The target is a bacterial Pleckstrin homology domain-containing protein: MGLYDKLTGKATMSTDGGIIEEFLIENEEVIASYKFIRDSIILTTCGIYMIDVQGISGKKVETKFFPSKNIKSVSFETAGTLDMDVDIKIGVEGNTAFTANGVPFNAPISFKVPKAQSQQAKEVISQVKKYYLCK

The starting binder is a nanobody: EVQLVESGGGLVQPGGSLRLSCAASGFTFDFHAMSWVRQAPGKGLEWVATILPAGVTTDYVDSVKGRFTISRDNAKKSLYLQMNSLRAEDTAVYYCAKVRAFSGEIRSRGQGTLVTVSS

Modelled complex:
């Protein structure tokens, strides 16, 4: 290993996903990173990060992590025509939320993929199946 | 032991094309982000492109966008760089690198392959 191997560490990949880098654990590797309108979705060997970047200023960022063992399903809904916006839901065991009446339900990871990114919708679905569901 | 072996460099005229290959061994290629970096004569290392393990998330330095395409074949444990519309300023030694995805920290790299773009 030469001294020069450390000199380029600041110039690789400029995505919103960099915020999670300091929170990755040993042997946790990033598999894929997707940026949609409101959300960034990052798949790792340990699970899924959902990054909600506040749209106007970007000053406030919420990051959620969902462990791979709790990822149980994926569903998608289109607007009825080819390559339209896709609503994706990823089922997460144990992610309990409550209705206004206090009734518990399992809240999925939920995001919309715009028509312009329809190939990325197909890719997210395929990768969630490959890395979390069909294992 | 991590090994990265680049190939496909050579002499090409401006406007020409080359395809670089990198054969990887000694690690779980399918789980690691990979980059091409280059070093022009008398200059430091410059990041060129990165591709994440799934093979779909990519990014490029602005000077090569639209001309270069990074790709990978996880079954063959291989990384590629398709270089089109080559310019004299693309002349450099090109290195295949195993990297940390977002910081770009180089974990390993090969010995490089020389690309010369000259009339």
């Amino acid at each position: 290993m030469g001294l020069y191997d450390k000199l380029t560490g600041k110039a690789t990949m400029s995505t919103d996903g960099g915020i999670i880098e300091e929170f990755l654990i040993e042997n946790e590797e990033v598999i894929a990173s997707y940026k949609f309108i409101r959300d960034s979705i990052i798949l790792t060997t340990c699970g899924i990060y959902m990054i909600d970047v506040q749209g106007i200023s970007g000053k406030k960022v919420e990051t959620k992590f969902f462990p791979s063992k709790n990822i149980k399903s994926v569903s998608f809904e289109t607007a009825g025509t080819l390559d339209m916006d896709v609503d994706i839901k990823i089922g997460v065991e144990g992610n309990t939320a409550f209705t206004a009446n206090g009734v518990p339900f399992n809240a999925p990871i939920s995001f919309k993929v715009p028509k312009a990114q329809s190939q990325q919708a197909k890719e997210v679905i395929s990768q969630v199946k490959k890395y979390y569901l069909c294992k | 032991e991590v090994q990265l072996v680049e190939s496909g460099g050579g002499l090409v005229q401006p406007g020409g094309s080359l395809r670089l290959s990198c054969a990887a061994s000694g690690f779980t290629f399918d789980f690691h982000a990979m980059s091409w970096v280059r070093q022009a004569p008398g200059k430091g290392l410059e990041w060129v492109a990165t591709i994440l393990p799934a093979g779909v998330t990519t990014d490029y330095v602005d000077s090569v966008k639209g001309r270069f395409t990074i790709s990978r074949d996880n079954a063959k444990k291989s990384l590629y760089l398709q270089m089109n519309s080559l310019r004299a300023e693309d002349t450099a030694v090109y290195y295949c690198a195993k990297v940390r995805a977002f910081s770009g920290e180089i974990r390993s790299r090969g010995q490089g392959t020389l690309v010369t773009v000259s009339s």

The site centers on a target strand, Ile31 to Tyr34, against which the binder's CDR2 lies. Target Met13 and Val30 offer nonpolar surface nearby, the acidic Asp5, Glu21 and Glu29 meet CDR3, and a helix carrying Tyr131 meets CDR1.

Every structure and outcome here is computed, and none has been confirmed by experiment. Numbering runs sequentially along each chain and follows no antibody scheme. All mutations are in the binder, and each mutant is built on and compared with the best design so far, the incumbent.

The first mutant combines R100V and I106K in CDR3. Arg100 forms a salt bridge with target Glu21, and Ile106 rests against target Asp5. The calculation disfavors the pair. No reliable binding geometry emerges, so loss of the charge pair is only a possible cause.

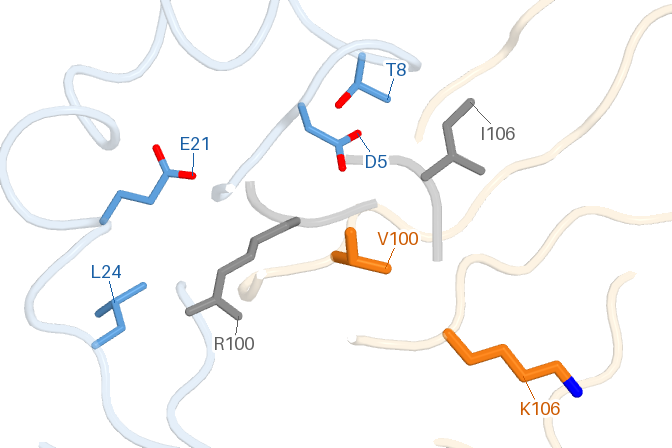
R100V and I106K near target Asp5 and Glu21, with old side chains gray, new ones orange and target residues blue. Dashes in these pictures mark polar contacts in a single prediction; the text follows the consensus of the predictions, so the two can differ.

R100Y and S103Y replace two partners of target Glu21, the salt-bridging arginine and a hydrogen-bonding serine. This mutant is disfavored and cannot be placed with confidence. Two aromatic rings may fit poorly around that carboxylate.

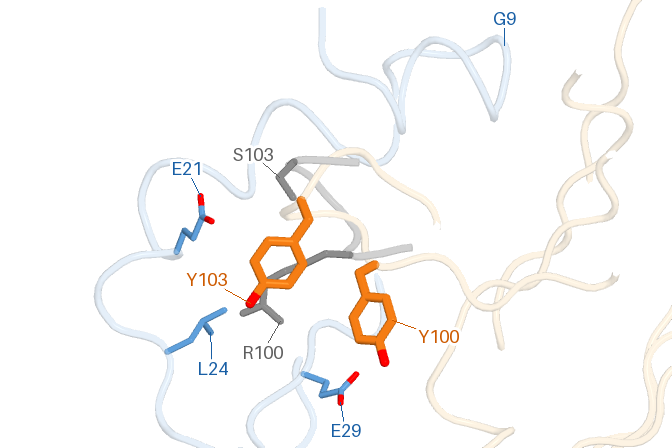
R100Y and S103Y with target Glu21, Leu24 and Glu29.

Next come A101G and G104D. Ala101 sits on target Val30, while Gly104 grazes target Thr12. The calculation favors the incumbent. The mutant's position is uncertain, but glycine gives up a methyl group and aspartate brings negative charge toward an acidic site, either of which could hurt.

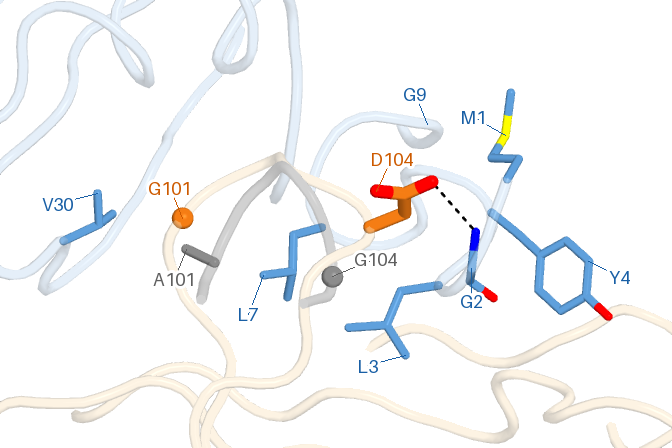
A101G and G104D with target Tyr4, Leu7 and Val30.

H32F alters a CDR1 contact with target Glu29. It comes with A54G, where alanine pairs its backbone with target Ile31 and touches target Gln127. Together they are disfavored, with no dependable pose. Glycine's flexibility might loosen the backbone pairing.

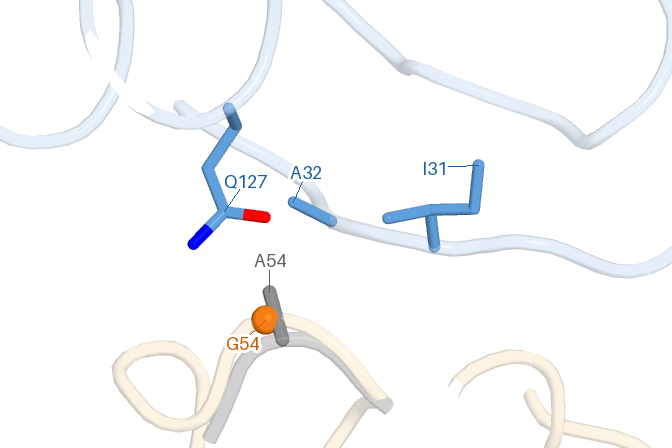
A54G beside target Ile31, Ala32 and Gln127.

L52Y is paired with I106K. Leu52 lies on target Met13 and Ala32, and Ile106 on target Asp5. The calculation disfavors this mutant and leaves its placement unresolved. Tyrosine may crowd the strand, although both mutants carrying Lys106 fare poorly.

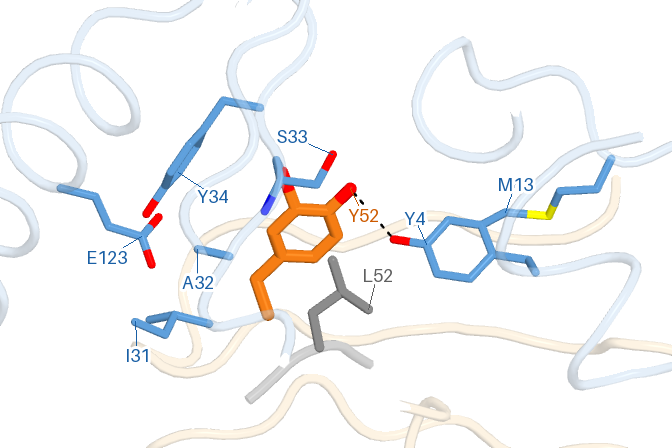
L52Y among target Met13, Ala32 and Ser33.

T57N and G104S change CDR2 and CDR3 together. Thr57 contacts target Ser33 and hydrogen-bonds to its backbone, while Gly104 only brushes target Thr12. The pair is strongly favored by the calculation and becomes the incumbent.

Asn57 keeps the same contacts, and Ser104 lightly meets target Asp5, Leu7 and Ala11. Elsewhere, binder Asp30 gains a hydrogen bond to target Tyr131, Asp59 a salt bridge to target Lys10, and Arg100 a hydrogen bond to the backbone of target Ile25. Binder Phe102 and Ser103 lose some contacts. The local changes explain little, so the gain may reflect a resettling of the interface, and neither mutation can be credited alone.

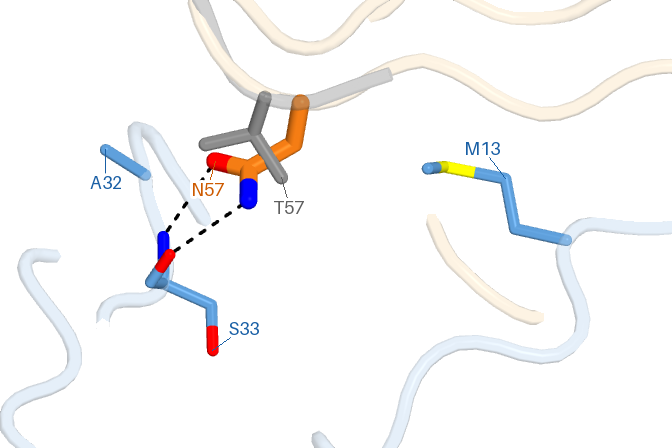
T57N beside target Met13, Ala32 and Ser33.

On this background come P53L and D59Y. Pro53 lies against target Val30 and Ile31, and Asp59 engages target Lys10, Met13 and Ser14. The result is disfavored. Leu53 additionally reaches target Glu29, but Tyr59 merely skims target Ser33. Losing the aspartate's salt bridge and hydrogen bonds is a plausible cost.

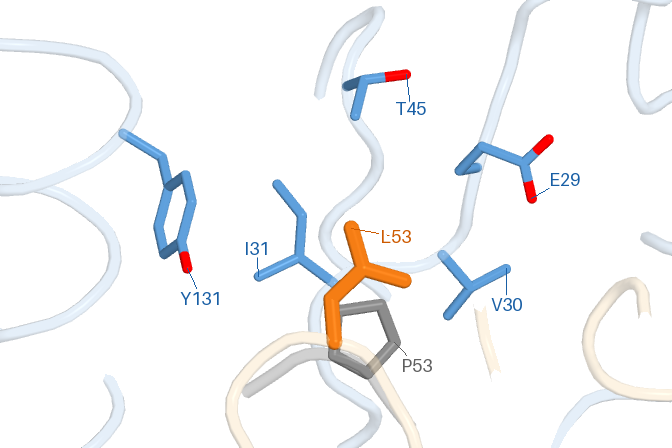
P53L with target Glu29, Val30 and Ile31.

D59S shortens that same aspartate, and I106L reshapes a residue touching target Asp5 and Leu7. The calculation disfavors the combination. Ser59 lies against target Thr12 and Met13 without the former polar bonds, and Leu106 moves to target Tyr4. Binder Leu45 also loses its hydrogen bonds to target Thr8, suggesting a poorer fit along the target's N-terminal loop.

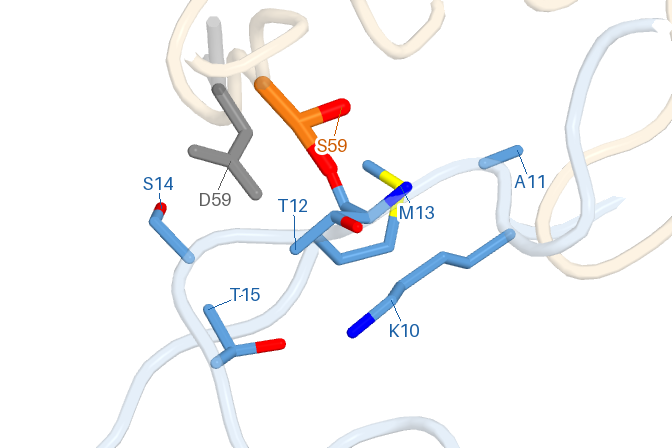
D59S near target Lys10, Thr12, Met13 and Ser14.

F31K removes a ring that rests on target Thr45 and Tyr131, while P53I replaces the proline over target Val30 and Ile31. The incumbent is favored over this mutant. Ile53 spreads across more surface and adds a backbone hydrogen bond to target Ile31, but Lys31 scarcely reaches target Glu29. Lost aromatic packing may outweigh the additions.

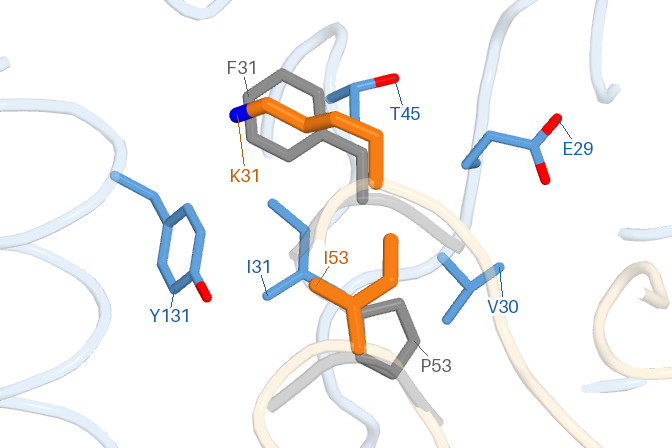
F31K and P53I with target Glu29, Ile31, Thr45 and Tyr131.

Now consider L52M with R107I. Leu52 contacts target Met13, and Arg107 touches target Tyr4 and forms a salt bridge with target Glu29. The calculation strongly disfavors the pair and yields no trustworthy complex. Either the missing positive charge or methionine's greater flexibility could contribute.

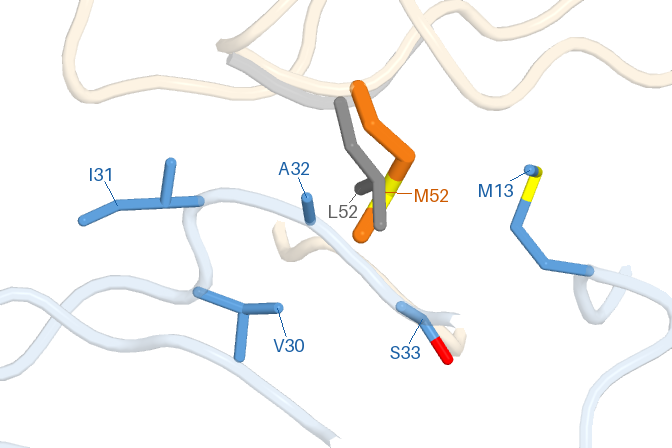
L52M near target Met13, Val30 and Ala32.

P53Y and N57I both lie along the target strand, where Pro53 meets target Val30 and Ile31 and Asn57 bonds to target Ser33. This mutant is heavily disfavored. Its pose is unsettled, so crowding by tyrosine and the loss of a polar side chain remain inferences.

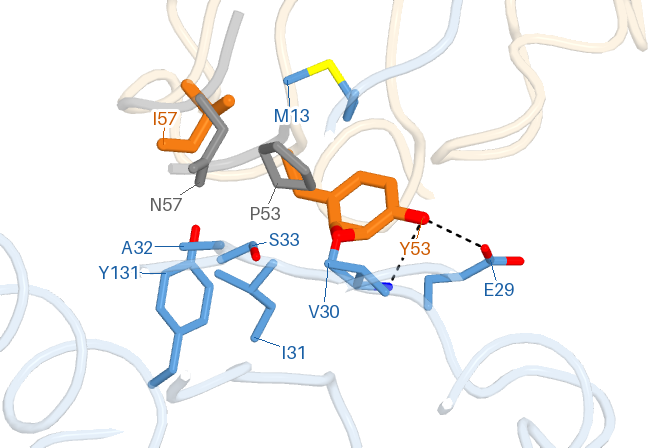
P53Y and N57I along target Val30, Ile31 and Ser33.

D30I and R100N each remove a charge. Asp30 forms a salt bridge with target Lys130 and a backbone hydrogen bond to target Tyr131, while Arg100 bonds to the backbone of target Ile25 and Glu28. By a wide margin, the calculation disfavors them. Ile30 keeps the backbone bond and leans on target Tyr131, but the salt bridge is gone. Asn100 finds no stable partner, probably because it is too short to reach the loop.

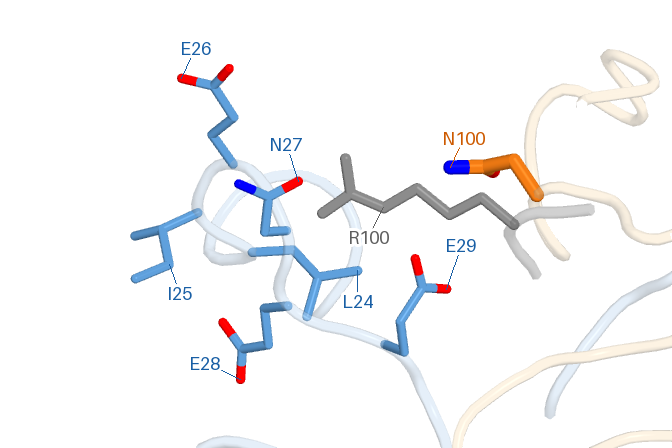
R100N beside the target loop from Leu24 to Glu29.

N57S shortens the partner of target Ser33, and S104G removes a side chain lightly touching target Asp5, Leu7 and Ala11. The mutant is disfavored. Ser57 retains the hydrogen bond but not the packing, and Gly104 stays in faint contact. Binder Arg100 returns to target Glu21 and binder Asp30 loses its bond to target Tyr131, as though the earlier resettling were partly undone.

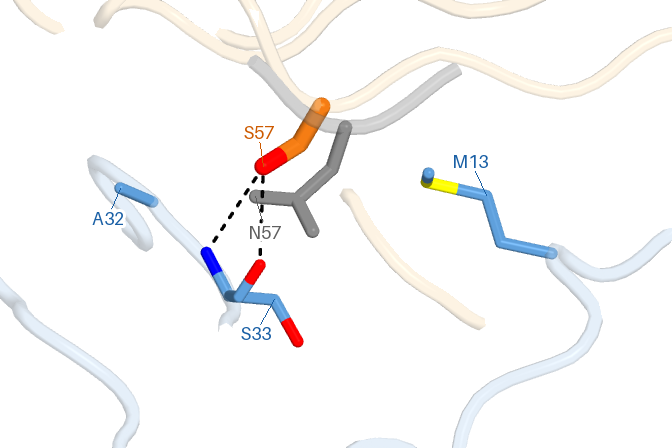
N57S with target Met13, Ala32 and Ser33.

F31Y adds a hydroxyl to the ring on target Thr45 and Tyr131, and P53A trims the residue on target Val30 and Ile31. The calculation strongly favors this mutant, and both mutations are carried forward.

Tyr31 preserves the aromatic contacts. Ala53 packs against target Ile31 and forms a backbone hydrogen bond with it. Binder Phe102 gains packing and a backbone bond with target Met13, although Arg107 loses its salt bridge to target Glu29. Unlike proline, alanine has a backbone NH and no constraining ring, which may ease pairing with the strand. Yet Ile53 makes such a bond in a disfavored mutant, so small size or the ring at binder position 31 probably matters too.

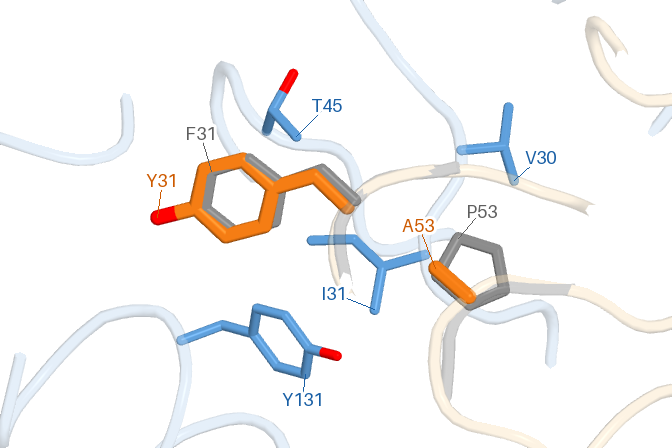
F31Y and P53A with target Val30, Ile31, Thr45 and Tyr131.

L52F and A54F flank the new alanine. Leu52 covers target Met13 and Ala32, while Ala54 bonds to target Ile31 and touches target Gln127. The pair is strongly disfavored, and no convincing arrangement is found. Two rings may hold CDR2 too far from the strand for the backbones to pair.

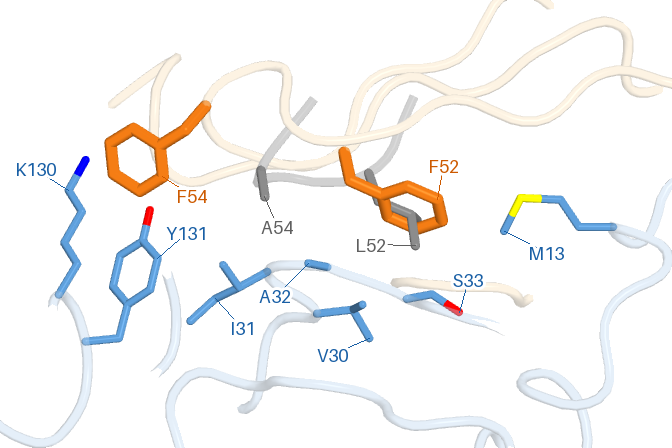
L52F and A54F near target Met13, Ile31 and Ala32.

D30N neutralizes the partner of target Lys130, and N57I replaces the amide bonded to target Ser33. The calculation favors the incumbent by far. Asn30 keeps its backbone bond to target Tyr131 without the salt bridge, and Ile57 makes only glancing contact with target Met13 and Ser33. Either polar loss could account for the result.

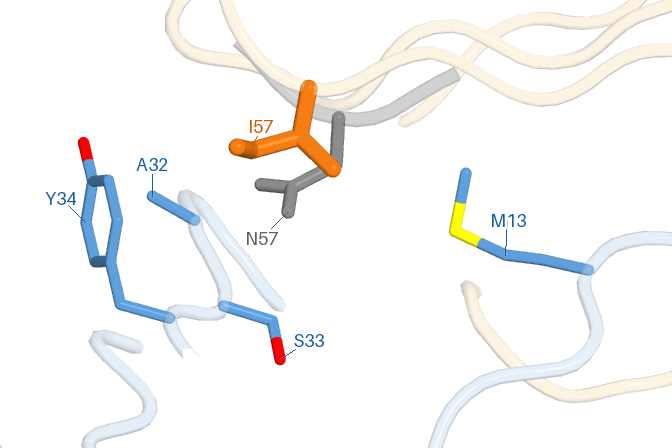
N57I beside target Met13, Ser33 and Tyr34.

The highest-ranked design, strongly favored over the start, carries F31Y, P53A, T57N and G104S: EVQLVESGGGLVQPGGSLRLSCAASGFTFDYHAMSWVRQAPGKGLEWVATILAAGVNTDYVDSVKGRFTISRDNAKKSLYLQMNSLRAEDTAVYYCAKVRAFSSEIRSRGQGTLVTVSS

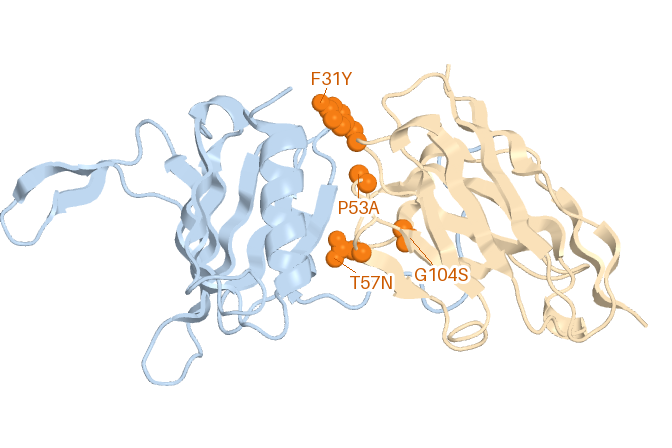
The final complex, with the target pale blue, the binder pale orange and side chains that differ from the start as orange spheres.

Because the mutations come in pairs, preferences at single positions are tentative. The predictions favor a CDR2 that fits closely along the target strand: alanines at 53 and 54 pairing with target Ile31, leucine at 52 over target Met13, asparagine at 57 for target Ser33, and aspartate at 59 for target Ser14. In CDR1, they favor an acid at 30 for target Lys130 and an aromatic ring at 31 against target Tyr131.

In CDR3, the favored design uses the long Arg100 to reach the target's loop backbone, Ala101 and Phe102 to cover target Val30, serines at 103 and 104 to bond with target Glu21 and Ala11, and Ile106 to meet target Leu7. The predictions argue against bulky side chains at binder positions 52 to 54, a nonpolar residue at 57, and removing the charges at 30, 59 or 100.